The target was a protein adenylyltransferase, with the sequence: MQTARVRTLEDVQKILRAHRKELSEKYGVKRIGVFGSYSRNEQRPDSDVDILVEFKQPVGLIEFIRLQKYLEELLGVRVDLVTKGALKRRIRERILKEVKYV

The starting binder was a nanobody, numbered sequentially along its chain: EVQLVESGGGLVQPGGSLRLSCAASGFTSGPYPLIGWVRRAPGKGEELVARIIPILDSTYYADSVKGRFTISADISKNTAYLQMNSLRVEDTAVYYCARSPHLTDDYRLFDIWGQGTLVTVSS

The two are predicted to dock like this:
Amino acid sequence: MQTARVRTLEDVQKILRAHRKELSEKYGVKRIGVFGSYSRNEQRPDSDVDILVEFKQPVGLIEFIRLQKYLEELLGVRVDLVTKGALKRRIRERILKEVKYV
Amino acid sequence: EVQLVESGGGLVQPGGSLRLSCAASGFTSGPYPLIGWVRRAPGKGEELVARIIPILDSTYYADSVKGRFTISADISKNTAYLQMNSLRVEDTAVYYCARSPHLTDDYRLFDIWGQGTLVTVSS
């Protein structure tokens, strides 16, 4: 089991803030936030980190997957990466209310 | 450009102590949050001895050194330390400092490496 990893919302926020420039310049990220169990402090050791991303300009599938892999490497855990458009309408309001942007 | 400079190696008797230092220049701690020490002994493979992620207050120690070695960092000096106490002959190795932008226990993926410093534990 990997021990070099984030464990809390605060850990995730610290790492993402430290890499904000690269996220913006290399990956086109406009805004990035955490939702799901990490945002509610309900995560388990095997929980994925749920991340909501907004891009400056639309990205293709390859760029999206590259960002997801980059985030997994940065955080040491699996990442569920999602855009607003990928959220079903009924859950979108709930997620947007709970998301903790960086 | 990022460079790591190790110091503090040498010859010491069993039971003795040494403190290794790893000073970094040319970067901030933000892009490389993970700092580790990896050792290589003659006739043996490489071993991740310890690593620290200062921004997360997170440390790891190999079972072979728990209770004897302590890793620490001084963020203001951009320097990491490995305090090695109760040294044994089997601790004899070249010790390498390394840093990574990614959080991983797989030291083979660490990005930036020092040149190594020799620690010899012998009577």

All structures and effects on binding were computed from a model's assessment of the interface, and none was measured.

The first candidate carried P101→S in the binder's CDR3, where the proline had only grazed target H19 and L74. With this mutation, the modelled complex seemed more tightly bound, and the candidate replaced the starting design as the reference, the basis for subsequent mutations. Serine was just as peripheral, but binder H102 gained a hydrogen bond to target E73, while bonds to target Q2 and T3 were rearranged or lost. Removing the proline may have let the loop settle differently.

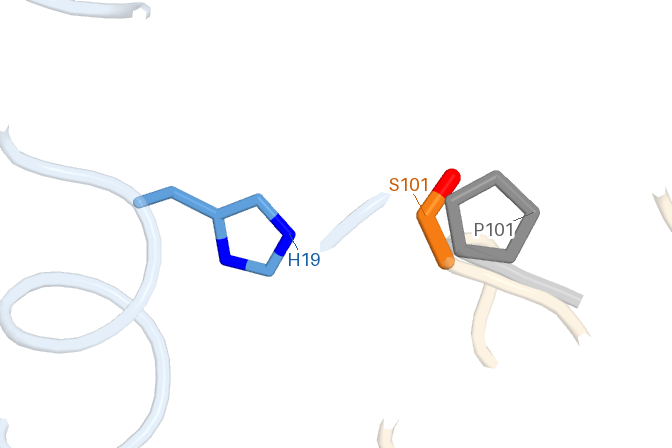
P101→S near target H19, with the old side chain in gray, the new one in orange and the target in blue. Only one of the repeated predictions is pictured each time, with dashes for its possible hydrogen bonds; a bond that most other predictions lack is treated as absent in the text.

D105→H replaced a CDR3 aspartate that hydrogen-bonded to the backbone of target A4. This variant was expected to bind far more weakly than the reference and was dropped. It could not be placed reliably on the target, but histidine was plausibly a poor substitute for a compact carboxylate accepting a backbone hydrogen bond.

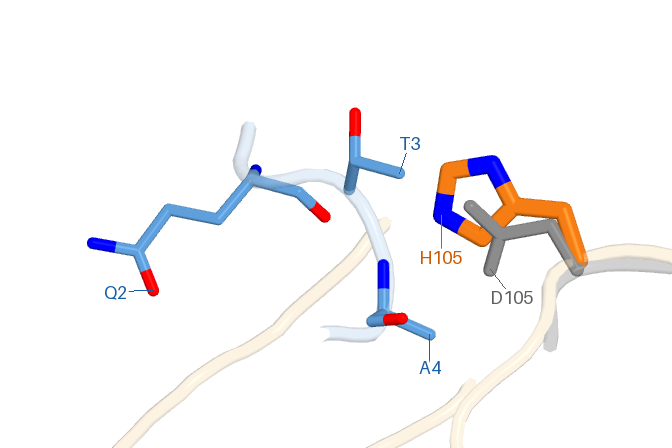
D105→H laid onto the reference pose, beside target Q2, T3 and A4.

H102→K altered the CDR3 histidine that lay against target E73 and hydrogen-bonded to it. As a variant of the reference, it was a stronger predicted binder and was carried forward. Lysine stayed against E73 without the hydrogen bond, and its positive charge probably suited the glutamate better than a largely neutral histidine did.

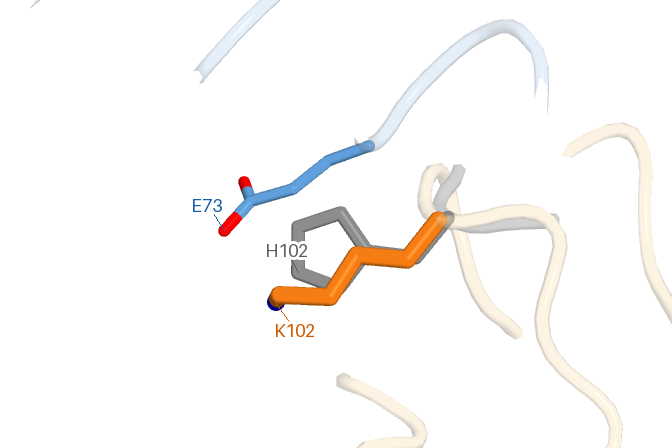
H102→K beside target E73.

In CDR2, R51→N removed an arginine that contacted target A4 and hydrogen-bonded to both the backbone and side chain of target T3. The mutation left computed affinity about the same and was not retained. Asparagine made no lasting contact, while binder L56 picked up target K14. The arginine's bonds thus appeared dispensable.

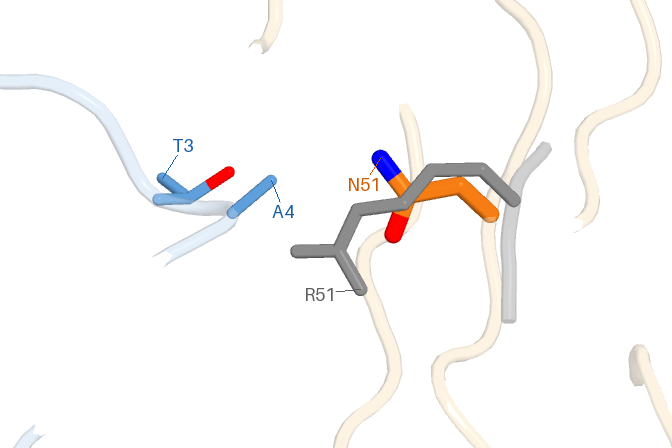
R51→N with target T3 and A4.

D105→G removed the binder side chain that, in the current reference, rested against target Q2 and T3 and hydrogen-bonded to T3 and the backbone of T3 and A4. With glycine there, the predicted complex seemed far more loosely bound, and the reference stood. No dependable pose emerged. Losing the carboxylate presumably released the target's N-terminal segment, and glycine may also have loosened the loop.

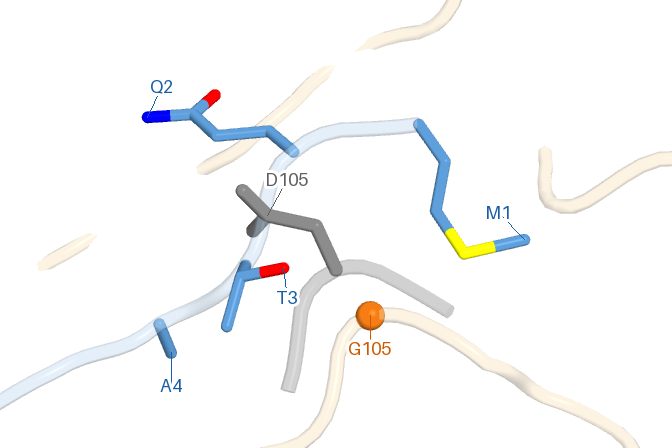
D105→G beside target residues M1 to A4.

G30→T/P33→F/L103→A combined changes in CDR1 and CDR3. Binder G30 had no stable contact, and P33 lay against target I15 and H19. Binder L103 nestled among target A4, R5, I15, L74 and L75, with its backbone bonded to target Q2 and E73. The variant was predicted to bind more weakly than the reference and was set aside.

Alanine kept the backbone bonds but lost all of the leucine's packing, F33 found no steady partner, and T30 only brushed target H19. Binder I55 also lost its backbone bond to target K14, although K102 formed a salt bridge with target E73. Lost hydrophobic packing was a likely cause, but no single mutation could be blamed.

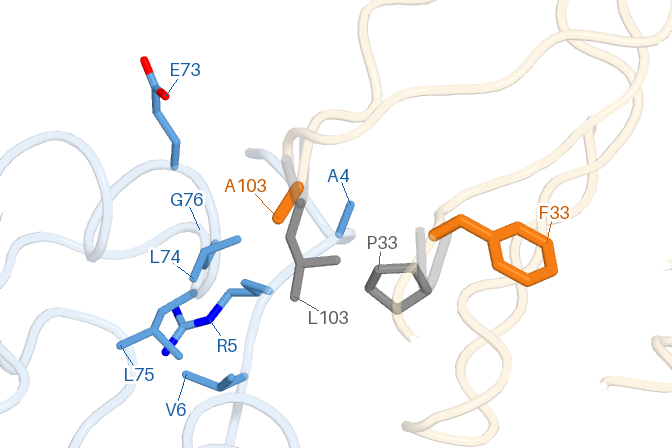
L103→A and P33→F, with target residues including A4, R5, E73, L74 and L75.

D105→S put a small hydroxyl in place of the binder carboxylate that engaged target Q2, T3 and A4. The resulting variant was a far weaker binder in the prediction and was discarded. Its placement was uncertain. Since histidine, glycine and serine had fared alike, the site seemed to need aspartate's charge or geometry, beyond mere polarity or small size.

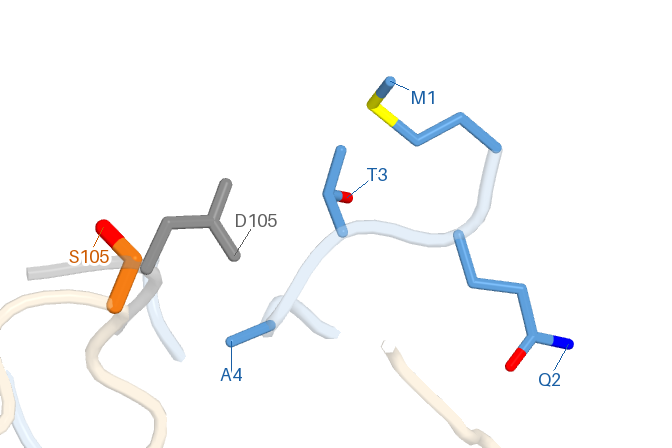
D105→S with target M1, Q2, T3 and A4.

P31→G/R51→Q/S58→T changed three binder residues: P31 leaned on target H19, R51 engaged target T3 and A4, and S58 just reached T3. Together the mutations lowered predicted affinity, and none was kept. G31 and Q51 retained only faint contact with those partners, and T58 skimmed target R7. Binder L103 lost target I15, while L56 gained target K14. Because replacing R51 alone had been tolerated, the loss of the proline's packing and rigidity was a plausible, though unisolated, cause.

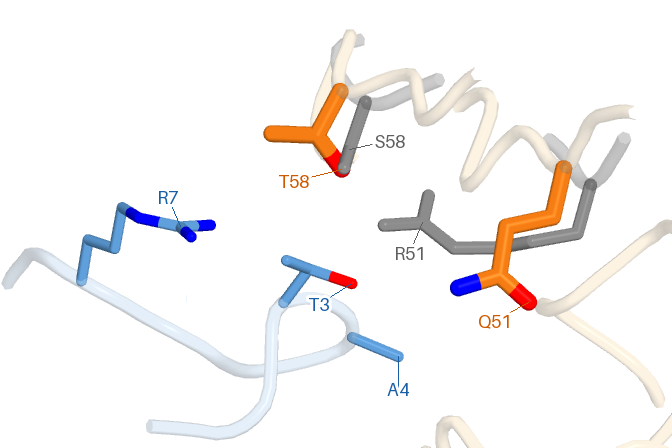
R51→Q and S58→T near target T3, A4 and R7.

P33→L exchanged the CDR1 proline that sat against target I15 and H19. With leucine, the modelled complex seemed more tightly bound, and this candidate became the reference. L33 kept H19 and reached target L74, although binder I55 lost its backbone bond to target K14 and L103 lost its packing on I15. A longer aliphatic side chain may have bridged these helical parts of the target more effectively.

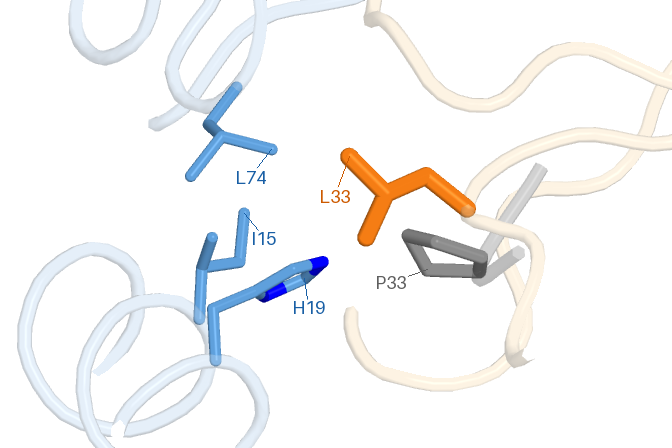
P33→L among target I15, H19 and L74.

L103→W enlarged the binder residue lodged among target A4, R5, L74 and L75. The variant was expected to show far weaker binding than the reference, so leucine stayed. No reliable binding geometry was obtained, and the indole was probably too bulky for a space that accommodated leucine.

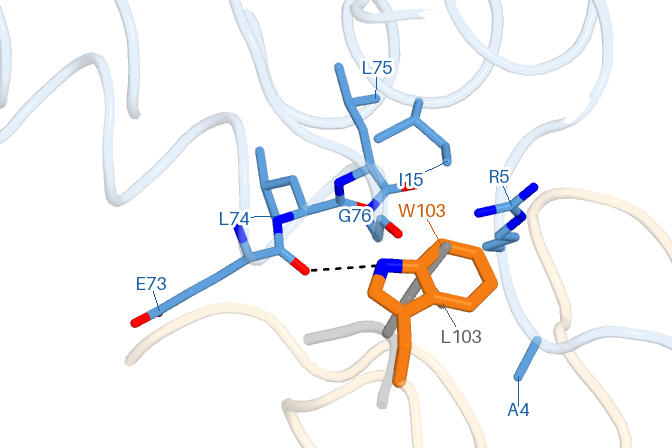
L103→W with target residues including A4, R5, I15, L74 and L75.

In L34→T/I53→L/L56→R, the binder's original L34 had scarcely met target A4, I53 had packed against it, and L56 had contacted target V6, D11 and I15. As a variant of the reference, this was a far weaker predicted binder and was rejected. Without a trustworthy pose, the effects could not be traced. A charge at the partly hydrophobic site of L56 was one possible cause, and altered packing at the other positions was another.

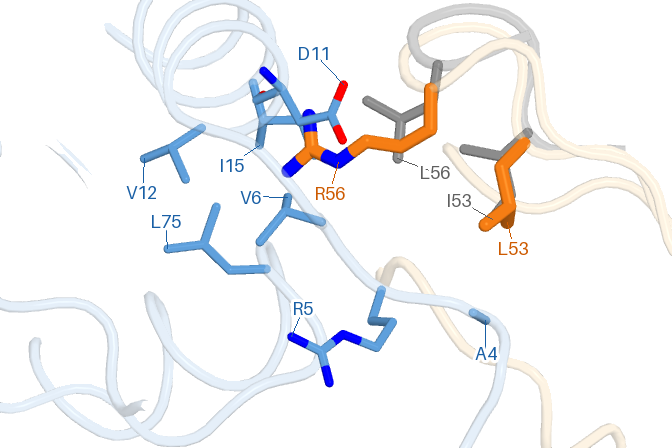
L56→R and I53→L laid onto the reference pose, near target A4, V6, D11 and I15.

S58→Y introduced an aromatic ring at a CDR2 position with no persistent target contact. The mutation kept computed affinity essentially unchanged, and the reference was retained. Tyrosine lay against target R7 and D11 and hydrogen-bonded to D11, while binder L56 gained target K14. These gains may have been offset near the target's N-terminus, where binder L103 and D105 lost contacts with Q2, and binder R51 traded a bond to T3 for one to the Q2 backbone.

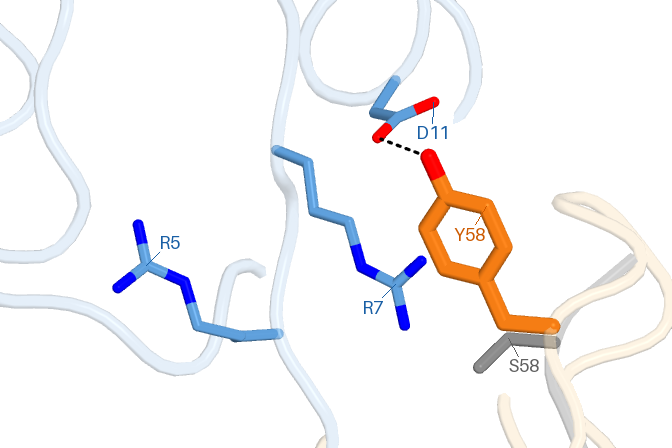
S58→Y beside target R5, R7 and D11.

L103→R placed a charged side chain where the binder's leucine met target A4, R5, L74 and L75. With arginine, the predicted complex seemed far more loosely bound, and the mutation was dropped. The model settled on no clear pose. Burying a positive charge among leucines and near target R5 was probably costly, consistent with a site selective for both size and hydrophobicity.

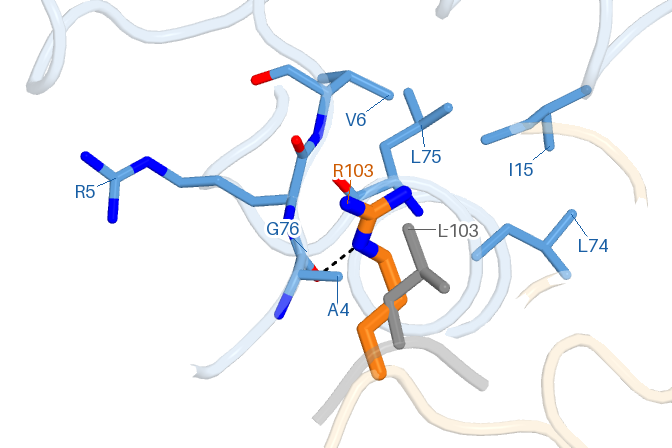
L103→R with target residues including A4, R5, L74 and L75.

S101→F changed a CDR3 serine that made only glancing contact with target L74. The variant was predicted to bind on par with the reference and was not adopted. Phenylalanine engaged L74 no more than serine had, though binder P31 packed against target H19. This side chain apparently contributed little directly.

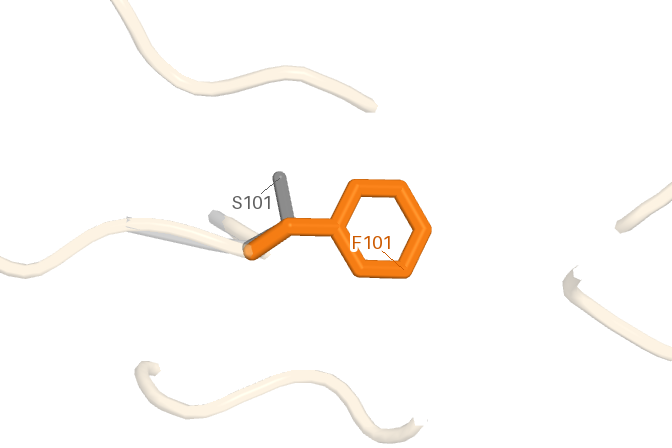
S101→F, with no target residue close enough to be drawn.

G30→T/L34→I/S58→Y involved binder residues with little hold on the target: G30 and S58 had no stable partners, and L34 only grazed target A4. The combination was a stronger predicted binder and became the reference. T30 brushed target E22, I34 remained marginal at A4, and binder P31 packed against target H19. Y58 again engaged target R7 and D11, with the same surrounding gains and losses as before. Since tyrosine alone had been neutral, the benefit seemed to require at least one of its companions, but the contacts did not show how.

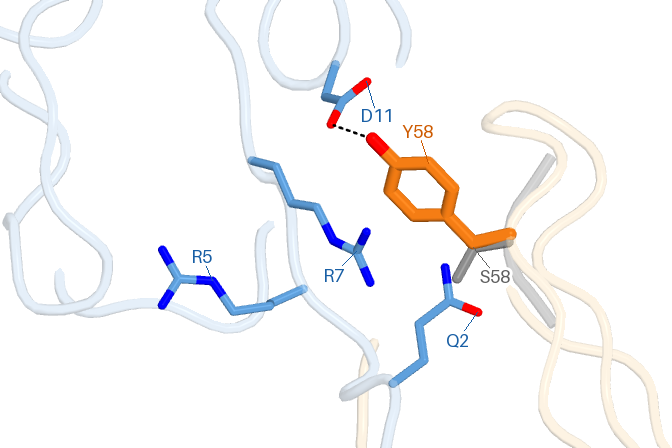
S58→Y with target Q2, R5, R7 and D11.

L56→K replaced the CDR2 leucine that rested on target D11, K14 and I15. The mutation sharply lowered predicted affinity and was not kept. No credible pose was found. Although D11 offered an opposite charge, lysine would presumably have covered I15 poorly and approached the like charge of K14, in keeping with the earlier candidate containing arginine here.

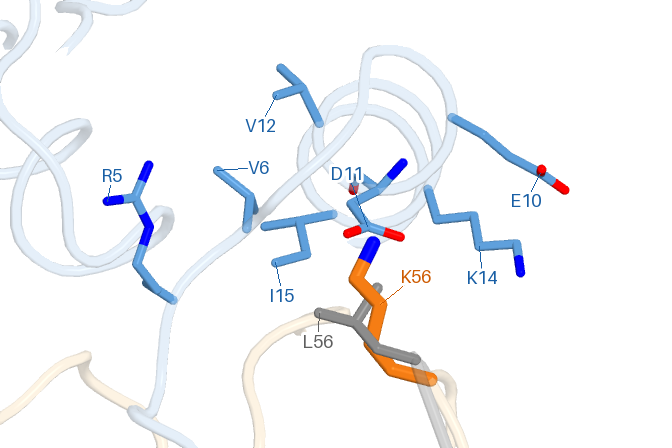
L56→K laid onto the reference pose, near target V6, D11, K14 and I15.

L33→P/Y58→R/K102→H restored two starting residues and replaced the tyrosine. Binder L33 had contacted target I15, H19 and L74, Y58 had engaged target R7 and D11, and K102 had formed a salt bridge with target E73. With these mutations, the modelled complex seemed far more loosely bound, and the reference stood. The new contacts could not be established. Undoing two favorable mutations probably contributed, and arginine may have been repelled by target R7.

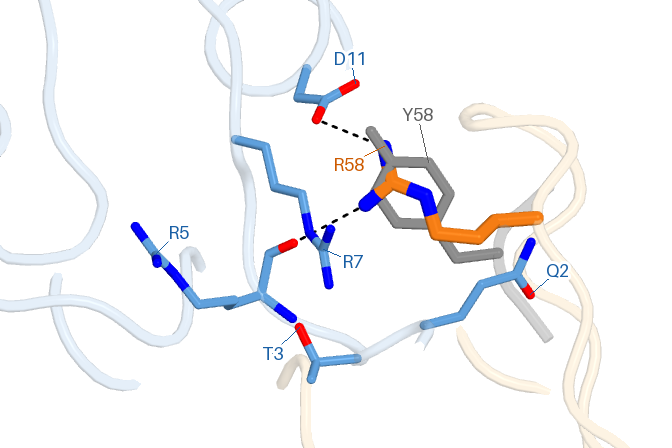
Y58→R with target residues including R5, R7 and D11.

Y32→P/L33→P/K102→H paired the same reversions, at the binder residues facing target I15, H19, L74 and E73, with replacement of a CDR1 tyrosine that had no steady contact. The variant was expected to bind far more weakly than the reference and was discarded. P32 found no partner, P33 barely reached L74, and H102 made a hydrogen bond to E73 in place of the salt bridge. Binder T30 took over from P31 at target H19, and I55 gained target A18. Consecutive prolines may have reshaped CDR1, compounding the lost packing and charge pairing.

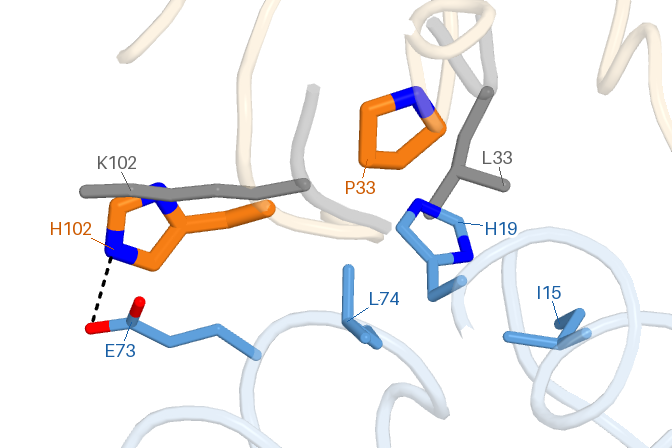
L33→P and K102→H with target I15, H19, E73 and L74.

The best design overall carried G30→T/P33→L/L34→I/S58→Y/P101→S/H102→K. It had a confidently modelled interface and was predicted to bind far more strongly than the starting nanobody.

Its sequence was: EVQLVESGGGLVQPGGSLRLSCAASGFTSTPYLIIGWVRRAPGKGEELVARIIPILDYTYYADSVKGRFTISADISKNTAYLQMNSLRVEDTAVYYCARSSKLTDDYRLFDIWGQGTLVTVSS

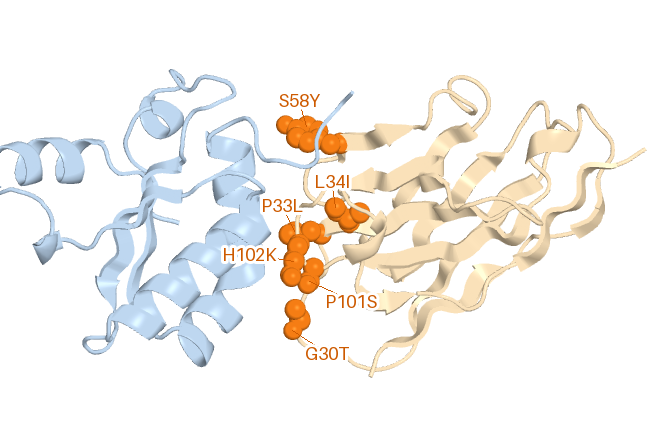
The final complex, with the target in pale blue, the binder in pale orange and side chains differing from the start as orange spheres.

Taken together, the predictions favored a binder anchored through CDR3, with aspartate at 105 to engage target T3 and the A4 backbone, and leucine at 103 to fit among target A4, R5, L74 and L75. They also favored lysine at 102 opposite target E73, and leucines at 33 and 56 to cover the helical surface around target I15. Serine was preferred to proline at binder position 101, where phenylalanine served about as well as serine. Tyrosine at 58 extended the interface to target R7 and D11 but accompanied a predicted gain only in combination, while binder R51 was replaceable by asparagine despite its hydrogen bonds.

The predictions argued most strongly against replacing binder D105, introducing great bulk or positive charge at 103, or placing a positive charge at 56. On the less direct evidence of combined mutations, they also disfavored shrinking L103, exchanging P31 for glycine and building a run of prolines in CDR1.